Designing a minibinder against HPr kinase

The target is HPr kinase from Alphaproteobacteria.

Target sequence: MNEFQANGGSNGSHNGGAGNGADGGDGALRRELQIVNKRGLHARASAKFVMLAETFEADITVSRCGETVGGTSIMGLMMLAAAPGTSIEIAASGPQAQEAMEALSALVADRFGEGE

Starting binder: NRRRRRRNERNKKKIRVYRGKLVDMIEDLEELKEEKGLADDLDWIIIYASLLILLKRVEKLRASDADDLQQQFERLQEKYNFVKNQYEDFTQ

In silico complex, binder last:
């Protein structure tokens, strides 16, 4: 977080911290995201995710409860059955992994552009 | 071959267009199910499953293999329209 907004010096479990550290040994960025839109990964939300993910030069996968699907498969995302209040893990690698991770995280947090 | 590349670029666009149309049709059927309680309706189930199957095929489809996509989509769209029209009149 290079822009100052009152992290208050706490180590901030809620910081969207600047360093998404590479975790795991495969060089992929990983982030857990909570599903916050009313309908979860229904057809249109899954399509918005995929259409955004495919604009980046990055390999994206999405996981839930031990199931992993490609981040460019609308059908795969729907089959994860991620309901509101559940979490998914996004893994991103490749030349634009960081940009993809930030954009996809923002999409999920914005309720996939749905008002609810 | 430049001619082959142009055909493949047109087919890539076609694949993206039909993917979007399939998503919209699937979403409309999901909404119709919620509104009318159609989880047990056989016609709804068959067309919903057919749309998902075609979506899965479209996601894996190479541009070189996309020549019959329009025909497959149009046949499925006719069945979708039939199901949807039965319930649009009913919703009014």
């Amino acid at each position: 977080m290079n822009e100052f907004q009152a992290n208050g010096g706490s180590n901030g479990s809620h910081n969207g911290g600047a360093g998404n550290g590479a975790d795991g040994g495969d060089g992929a960025l990983r982030r857990e995201l909570q599903i916050v839109n009313k309908r979860g990964l229904h057809a249109r939300a899954s399509a918005k995710f995929v259409m955004l993910a495919e604009t980046f030069e990055a390999d994206i996968t999405v996981s839930r409860c031990g199931e992993t699907v490609g981040g460019t498969s609308i059908m795969g995302l729907m089959m994860l059955a991620a309901a509101p209040g559940t979490s998914i893990e996004i893994a991103a690698s490749g030349p634009q992994a960081q940009e993809a991770m930030e954009a996809l995280s923002a999409l999920v947090a914005d309720r996939f552009g749905e008002g609810e | 071959n430049r001619r082959r590349r142009r055909r493949n670029e047109r087919n890539k666009k076609k694949i993206r267009v039909y993917r979007g149309k399939l998503v919209d049709m699937i979403e409309d059927l999901e909404e119709l199910k919620e509104e009318k309680g159609l989880a047990d309706d056989l016609d709804w189930i068959i067309i919903y499953a057919s749309l998902l199957i075609l979506l899965k095929r479209v996601e894996k489809l190479r541009a070189s293999d996309a020549d019959d996509l329009q025909q497959q989509f149009e046949r499925l769209q006719e069945k979708y329209n039939f199901v949807k029209n039965q319930y649009e009149d009913f919703t009014q």

All structures and binding outcomes here are computed predictions, and experiments might show something different.

Q: Binder E30, on helix 1, forms a salt bridge with target R39. What does the replacement E30R do?

A: The candidate comes out behind the starting design in the prediction. The model cannot place it reliably on the target, but a plausible cause is repulsion between the new arginine and target R39.

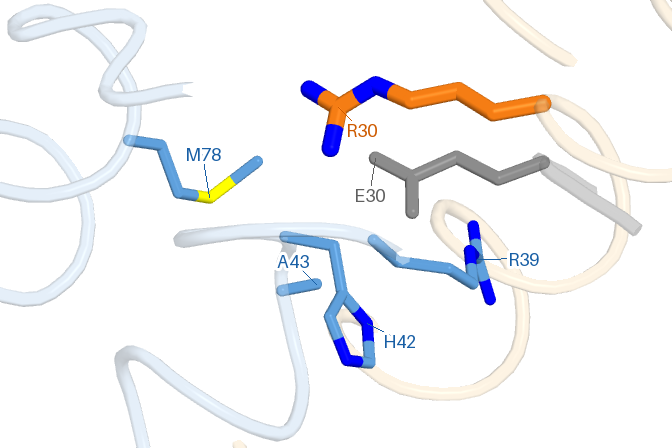
E30R overlaid on the earlier pose, with the old side chain in gray, the new one in orange, and target R39, H42, A43 and M78 in blue. These views use one predicted model apiece and draw its polar contacts as dashes; a bond that most other predictions lack is treated as absent in the text.

Q: Binder E27 pairs with target R39 and R44 and hydrogen-bonds to H42 and the R44 backbone. On binder helix 2, L52 rests on target M75, L55 on target I74, and E59 hydrogen-bonds to target S73 and the backbone of I74 and M75. How do E27Y, L52I, L55E and E59I fare together?

A: By the model, this candidate is far less likely to bind. No dependable arrangement emerges. Losing the carboxylates at binder 27 and 59 probably removes polar anchors from both helices, though no single replacement can be blamed.

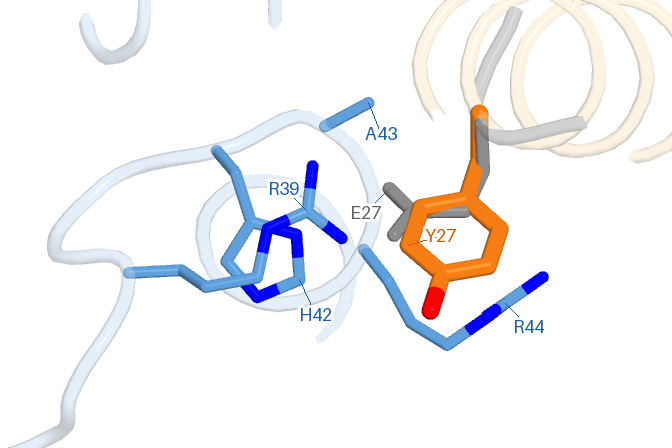
E27Y overlaid on the earlier pose, beside target R39, H42, A43 and R44.

Q: Binder D24 forms a salt bridge with target R44, Y48 grazes target M78, and L52 and E59 meet the target's S73 to M75 stretch. What follows from D24Q, Y48F, L52M and E59D?

A: Predicted affinity decreases sharply, and the binder's position is uncertain. Glutamine gives up the charge facing target R44, and aspartate at binder 59 may be too short to reach the target backbone.

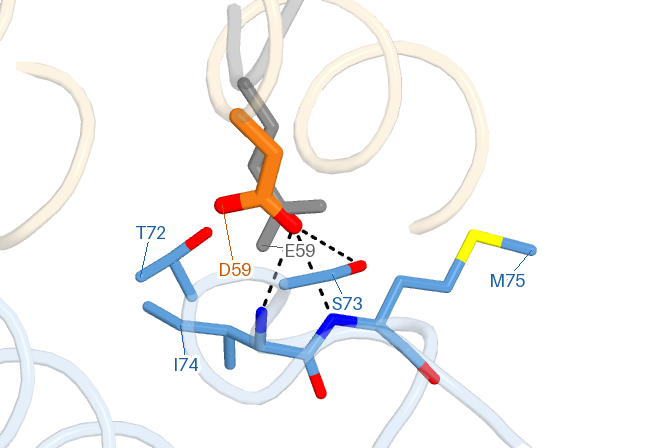
E59D with target T72, S73, I74 and M75.

Q: What about E27Q, Y48F, L52R and E59P, which alter the binder's contacts with the target's R39 to R44 region, M78, M75 and S73 to M75, respectively?

A: The set is predicted to destabilize the complex greatly, leaving no trustworthy contacts to inspect. Neutralizing binder 27, setting a charge against target M75 and putting proline inside helix 2 could each contribute.

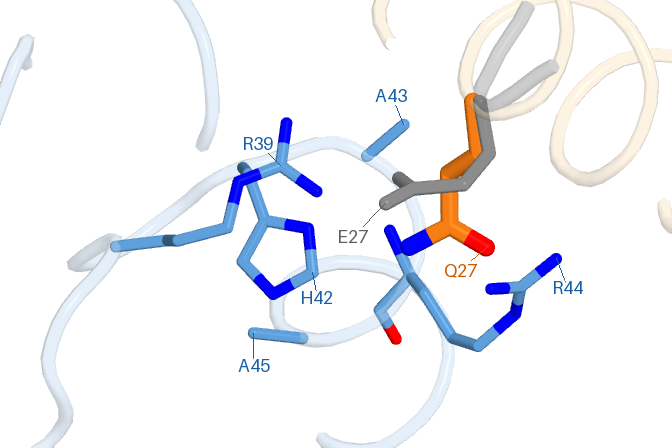
E27Q superimposed on the earlier pose, near target R39, H42 and R44.

Q: Binder E27 and E30 both pair with target R39, while E31 brushes target R39 and R44 and Y48 brushes target M78. What happens with E27P, E30Q, E31D and Y48F?

A: This candidate falls far behind in the prediction and finds no clear place on the target. Proline cannot supply the glutamate's polar bonds and may distort helix 1, which also has less negative charge to offer the target's arginines.

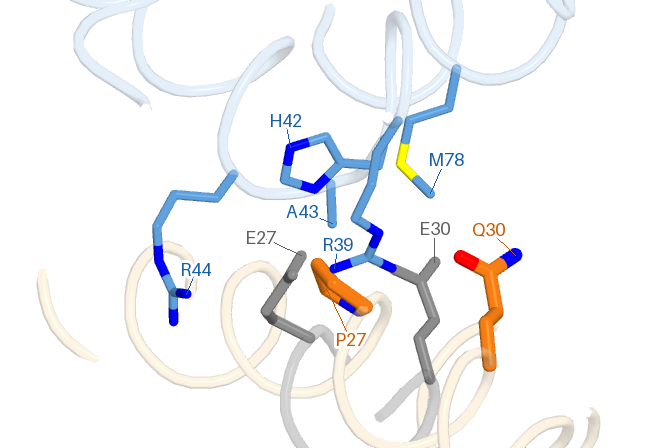
E27P and E30Q on the earlier pose, with target R39, H42, A43 and R44.

Q: Binder D24, E27 and E31 face target R44, the last only loosely, and binder L55 lies against target I74. What is the effect of D24R, E27Q, E31R and L55F?

A: Binding becomes much less likely, by the model. The geometry is unresolved, but turning an acidic face basic would be expected to repel target R39 and R44.

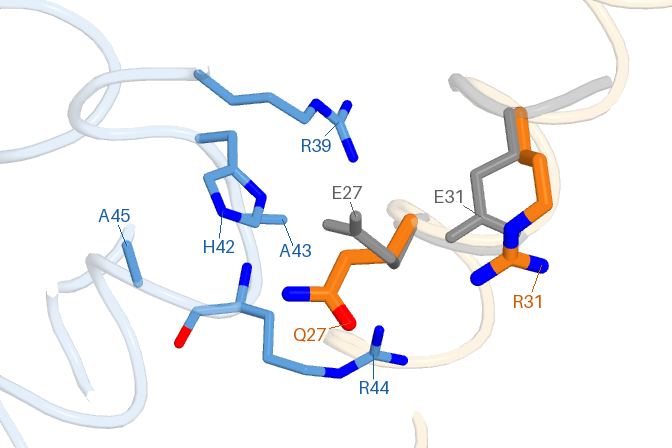
E27Q and E31R on the earlier pose, with target R39, H42 and R44.

Q: Binder V23 nestles against target A43, A47 and I74, and binder I26 also touches A43. Binder D24 and L55 contact target R44 and I74, respectively. How does a candidate with V23H, D24S, I26T and L55Y do?

A: There is a large decrease in predicted affinity, with no reliable docking. The target's alanines offer a close nonpolar surface that probably suits valine and isoleucine better than polar side chains, although the other replacements may matter as much.

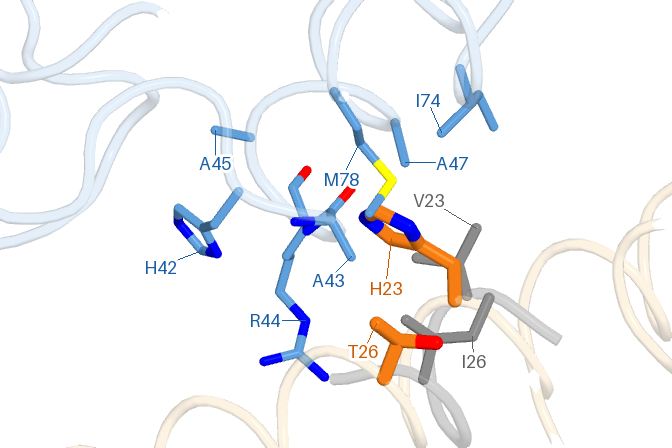
V23H and I26T overlaid on the earlier pose, near target A43, R44, A47 and I74.

Q: Binder R19 makes a salt bridge with target E54 and leans on target I74. What does R19I do alone?

A: Predicted affinity is essentially unchanged, so the starting design remains the current lead. The isoleucine only skims target I74, and binder E59 loses its hydrogen bond to the target M75 backbone. The salt bridge seems dispensable, perhaps because water competes for its charges.

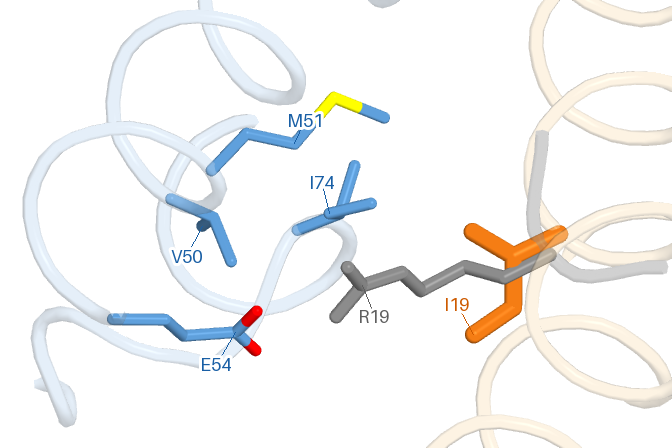
R19I with target V50, M51, E54 and I74.

Q: Suppose R19I comes with N1S, E27D and D28Y. Binder N1 and D28 have no lasting target contact, whereas E27 engages target R39, H42 and R44. What results?

A: The candidate comes out ahead in the prediction and becomes the current lead, carrying all four replacements forward. Binder D27 keeps the bonds to target R39, H42 and the R44 backbone and sits against A43, though without the R44 salt bridge. Binder E30 gains a hydrogen bond to the target A43 backbone, while S1 and Y28 make no stable contact. The shorter acid may fit this site more snugly, but its effect is not isolated.

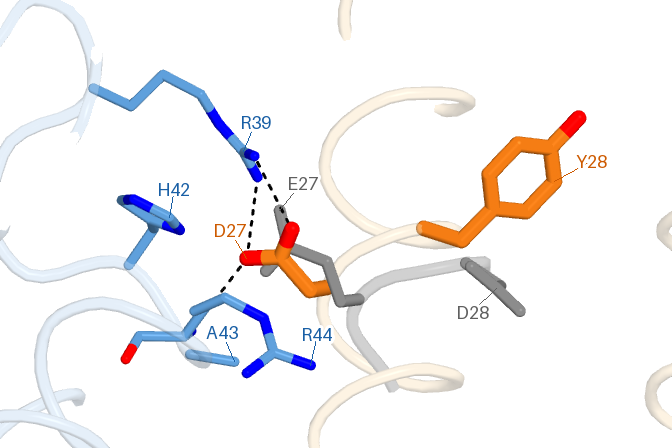
E27D and D28Y with target R39, H42, A43 and R44.

Q: In the current lead, D24 and D27 pair with target R44 and R39, E31 touches target R39, and E59 bonds to the target I74 backbone. What comes of D24N, D27S, E31D and E59L?

A: Strong destabilization of the complex is predicted. The model settles on no arrangement, probably because the binder loses acids that both complement the arginines and accept backbone hydrogen bonds.

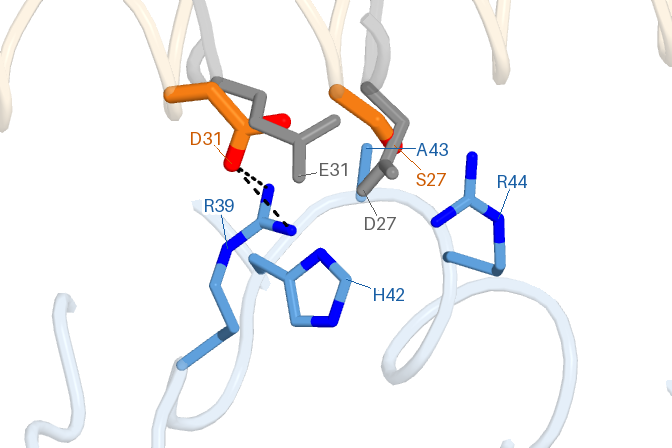
D27S and E31D with target R39, H42, A43 and R44.

Q: Binder D24, D27 and E30 form salt bridges to the target's arginines, and Y48 lightly touches target M78. How does the model treat D24E, D27K, E30T and Y48I?

A: It finds the candidate less likely to bind than the current lead. The binder sits differently, with none of the new residues in sustained contact. Lysine at binder 27 may be repelled from the site between target R39 and R44.

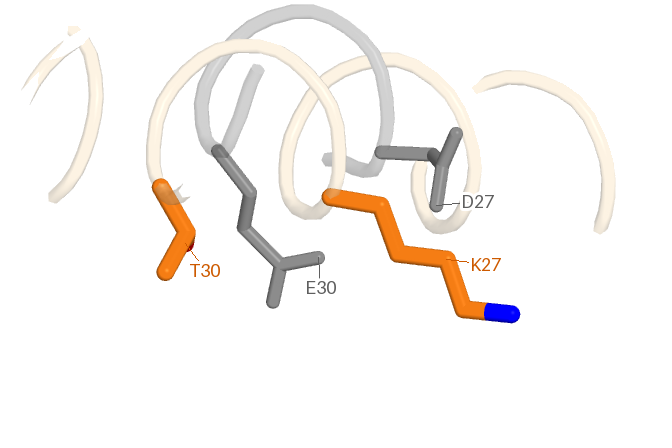
D27K and E30T, with the earlier binder overlaid on the candidate's pose.

Q: Binder K56 lies against target M75, while binder L42, A49 and D89 have no regular target partner. What do L42P, A49G, K56S and D89E bring?

A: Predicted affinity increases, and all four pass into the current lead. Binder S56 only grazes target M75, which binder L55 now contacts. Binder R62 gains a salt bridge to target E54 and a hydrogen bond to the T72 backbone, while binder V23 and L52 lose touch with target I74 and M78, respectively. A smaller residue at 56 may let helix 2 resettle, though the other replacements could act indirectly.

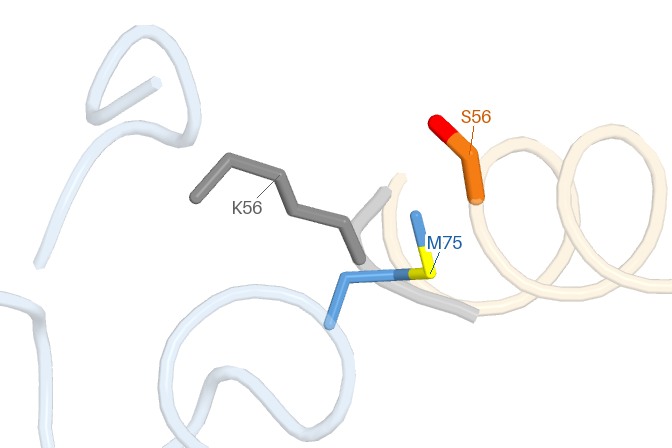
K56S beside target M75, with the earlier binder overlaid on the candidate's pose.

Q: Binder D24 and E30 pair with target R44 and R39, while L55 and E59 both engage target I74 and M75. Where do D24Y, E30K, L55M and E59Q leave the design?

A: It lands far behind the current lead in the prediction. The binder adopts another position, where none of these residues holds a contact. A poorer charge match with the target is a likely contributor.

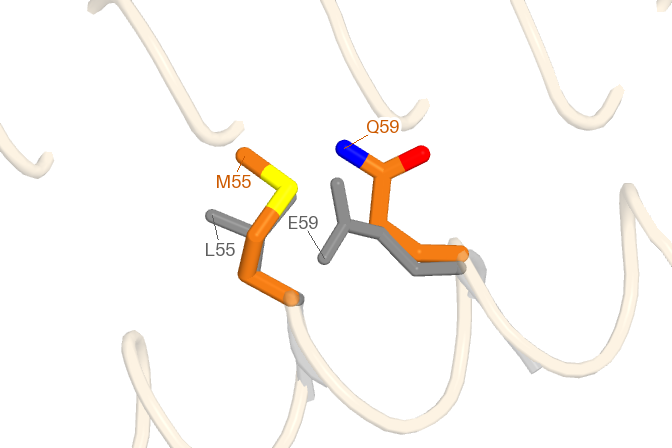
E59Q and L55M, with the earlier binder superimposed on the candidate's pose.

Q: Binder R16 and R62 now both pair with target E54, as binder D24 and E30 do with target R44 and R39. What about R16N, D24E, E30D and R62H?

A: They are predicted to destabilize the complex. Binder E24 preserves the bridge to target R44, but D30 scarcely reaches target R39, and N16 and H62 have no steady partners. Binder L55 also leaves target M75. Losing the links to target E54 and the T72 backbone may be the main cost.

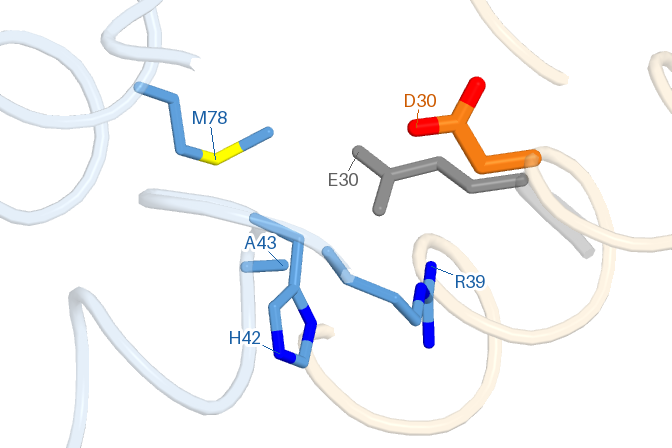
E30D with target R39, H42, A43 and M78.

Q: Binder E30 bonds to target R39 and the A43 backbone. What does E30A do by itself?

A: The candidate is more likely to bind, by the model, and becomes the current lead. The alanine makes no lasting contact, but binder D27 now presses against target R39 and H42, and binder I19 against target I74. In exchange, D27 gives up the packing and salt bridge it has with target R44 in the preceding lead, and binder V23 leaves target A47. Alanine may steady the helix and give D27 room. This suggests that E30R suffers from its added charge or bulk rather than from the missing salt bridge.

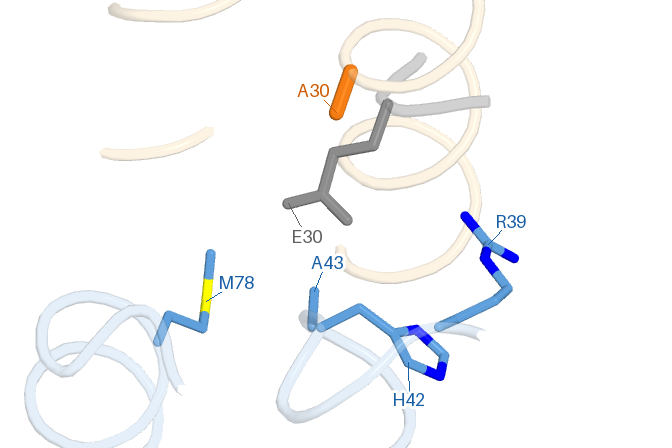
E30A with target R39, H42, A43 and M78.

Q: Binder L52 rests on target M75. What is the result of L52R alone?

A: Predicted affinity decreases steeply. The arginine still touches target M75, but binder I19 loses target M51 and I74, and binder R62 loses its bridge to target E54. A long, charged side chain probably suits this methionine surface poorly and shifts the binder.

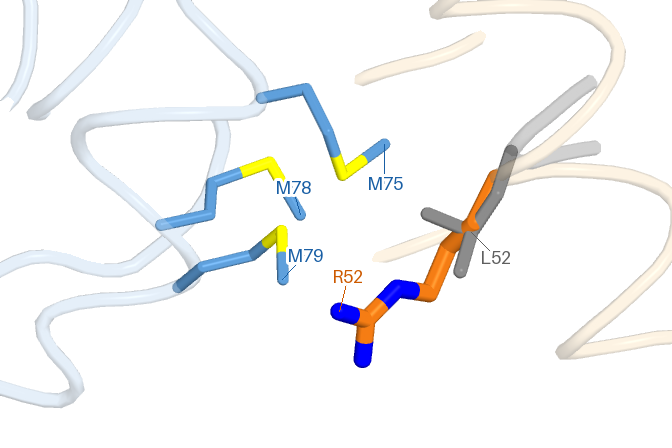
L52R with target M75, M78 and M79.

Q: Binder R16 touches target M51, I19 meets target M51 and I74, L52 covers target M75, and R62 bonds to target E54 and T72. How do R16L, I19W, L52I and R62K fare?

A: The model makes this candidate far less likely to bind and cannot position it with any certainty. Tryptophan may crowd the interface, and lysine may not reproduce arginine's bonding, but these effects cannot be separated.

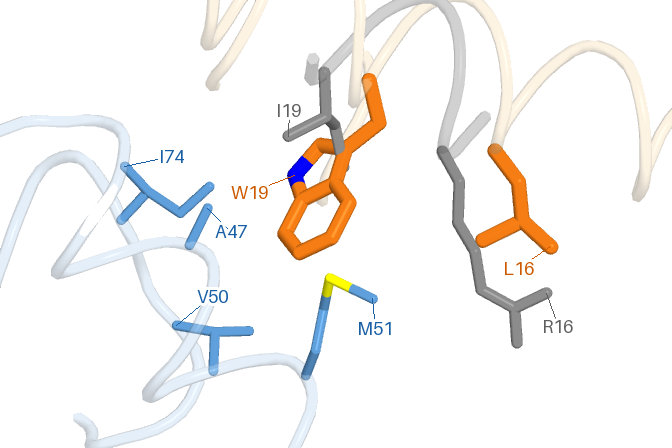
I19W and R16L with target A47, V50, M51 and I74.

The best design overall carries N1S, R19I, E27D, D28Y, E30A, L42P, A49G, K56S and D89E. It comes out far ahead of the start in the prediction, with a confidently modelled interface.

Final binder: SRRRRRRNERNKKKIRVYIGKLVDMIDYLAELKEEKGLADDPDWIIIYGSLLILLSRVEKLRASDADDLQQQFERLQEKYNFVKNQYEEFTQ

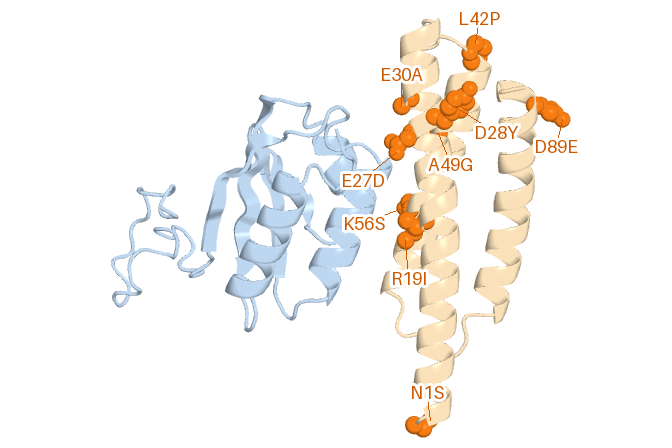
The final complex, with the target in pale blue, the binder in pale orange and side chains that differ from the start as orange spheres.

For this target, the predictions favor well-placed acids around a nonpolar center. On binder helix 1, aspartate at 27 engages target R39, H42 and the backbone of A43 and R44, while an acid at 24 pairs with target R44. On helix 2, glutamate at 59 bonds to the backbone of target I74 and M75, and arginine at 62 reaches target E54 and T72. Aliphatic side chains fill the middle: binder I19 on target M51 and I74, binder V23 and I26 on target A43, and binder L52 and L55 on target M75.

Single replacements give the clearest predicted preferences: alanine over glutamate or arginine at binder 30, and leucine over arginine at 52. The grouped replacements, with less certainty about each position, argue against removing the acids at 24, 27 and 59, facing the target's arginines with positive charge, or putting proline or bulky rings at the close contacts.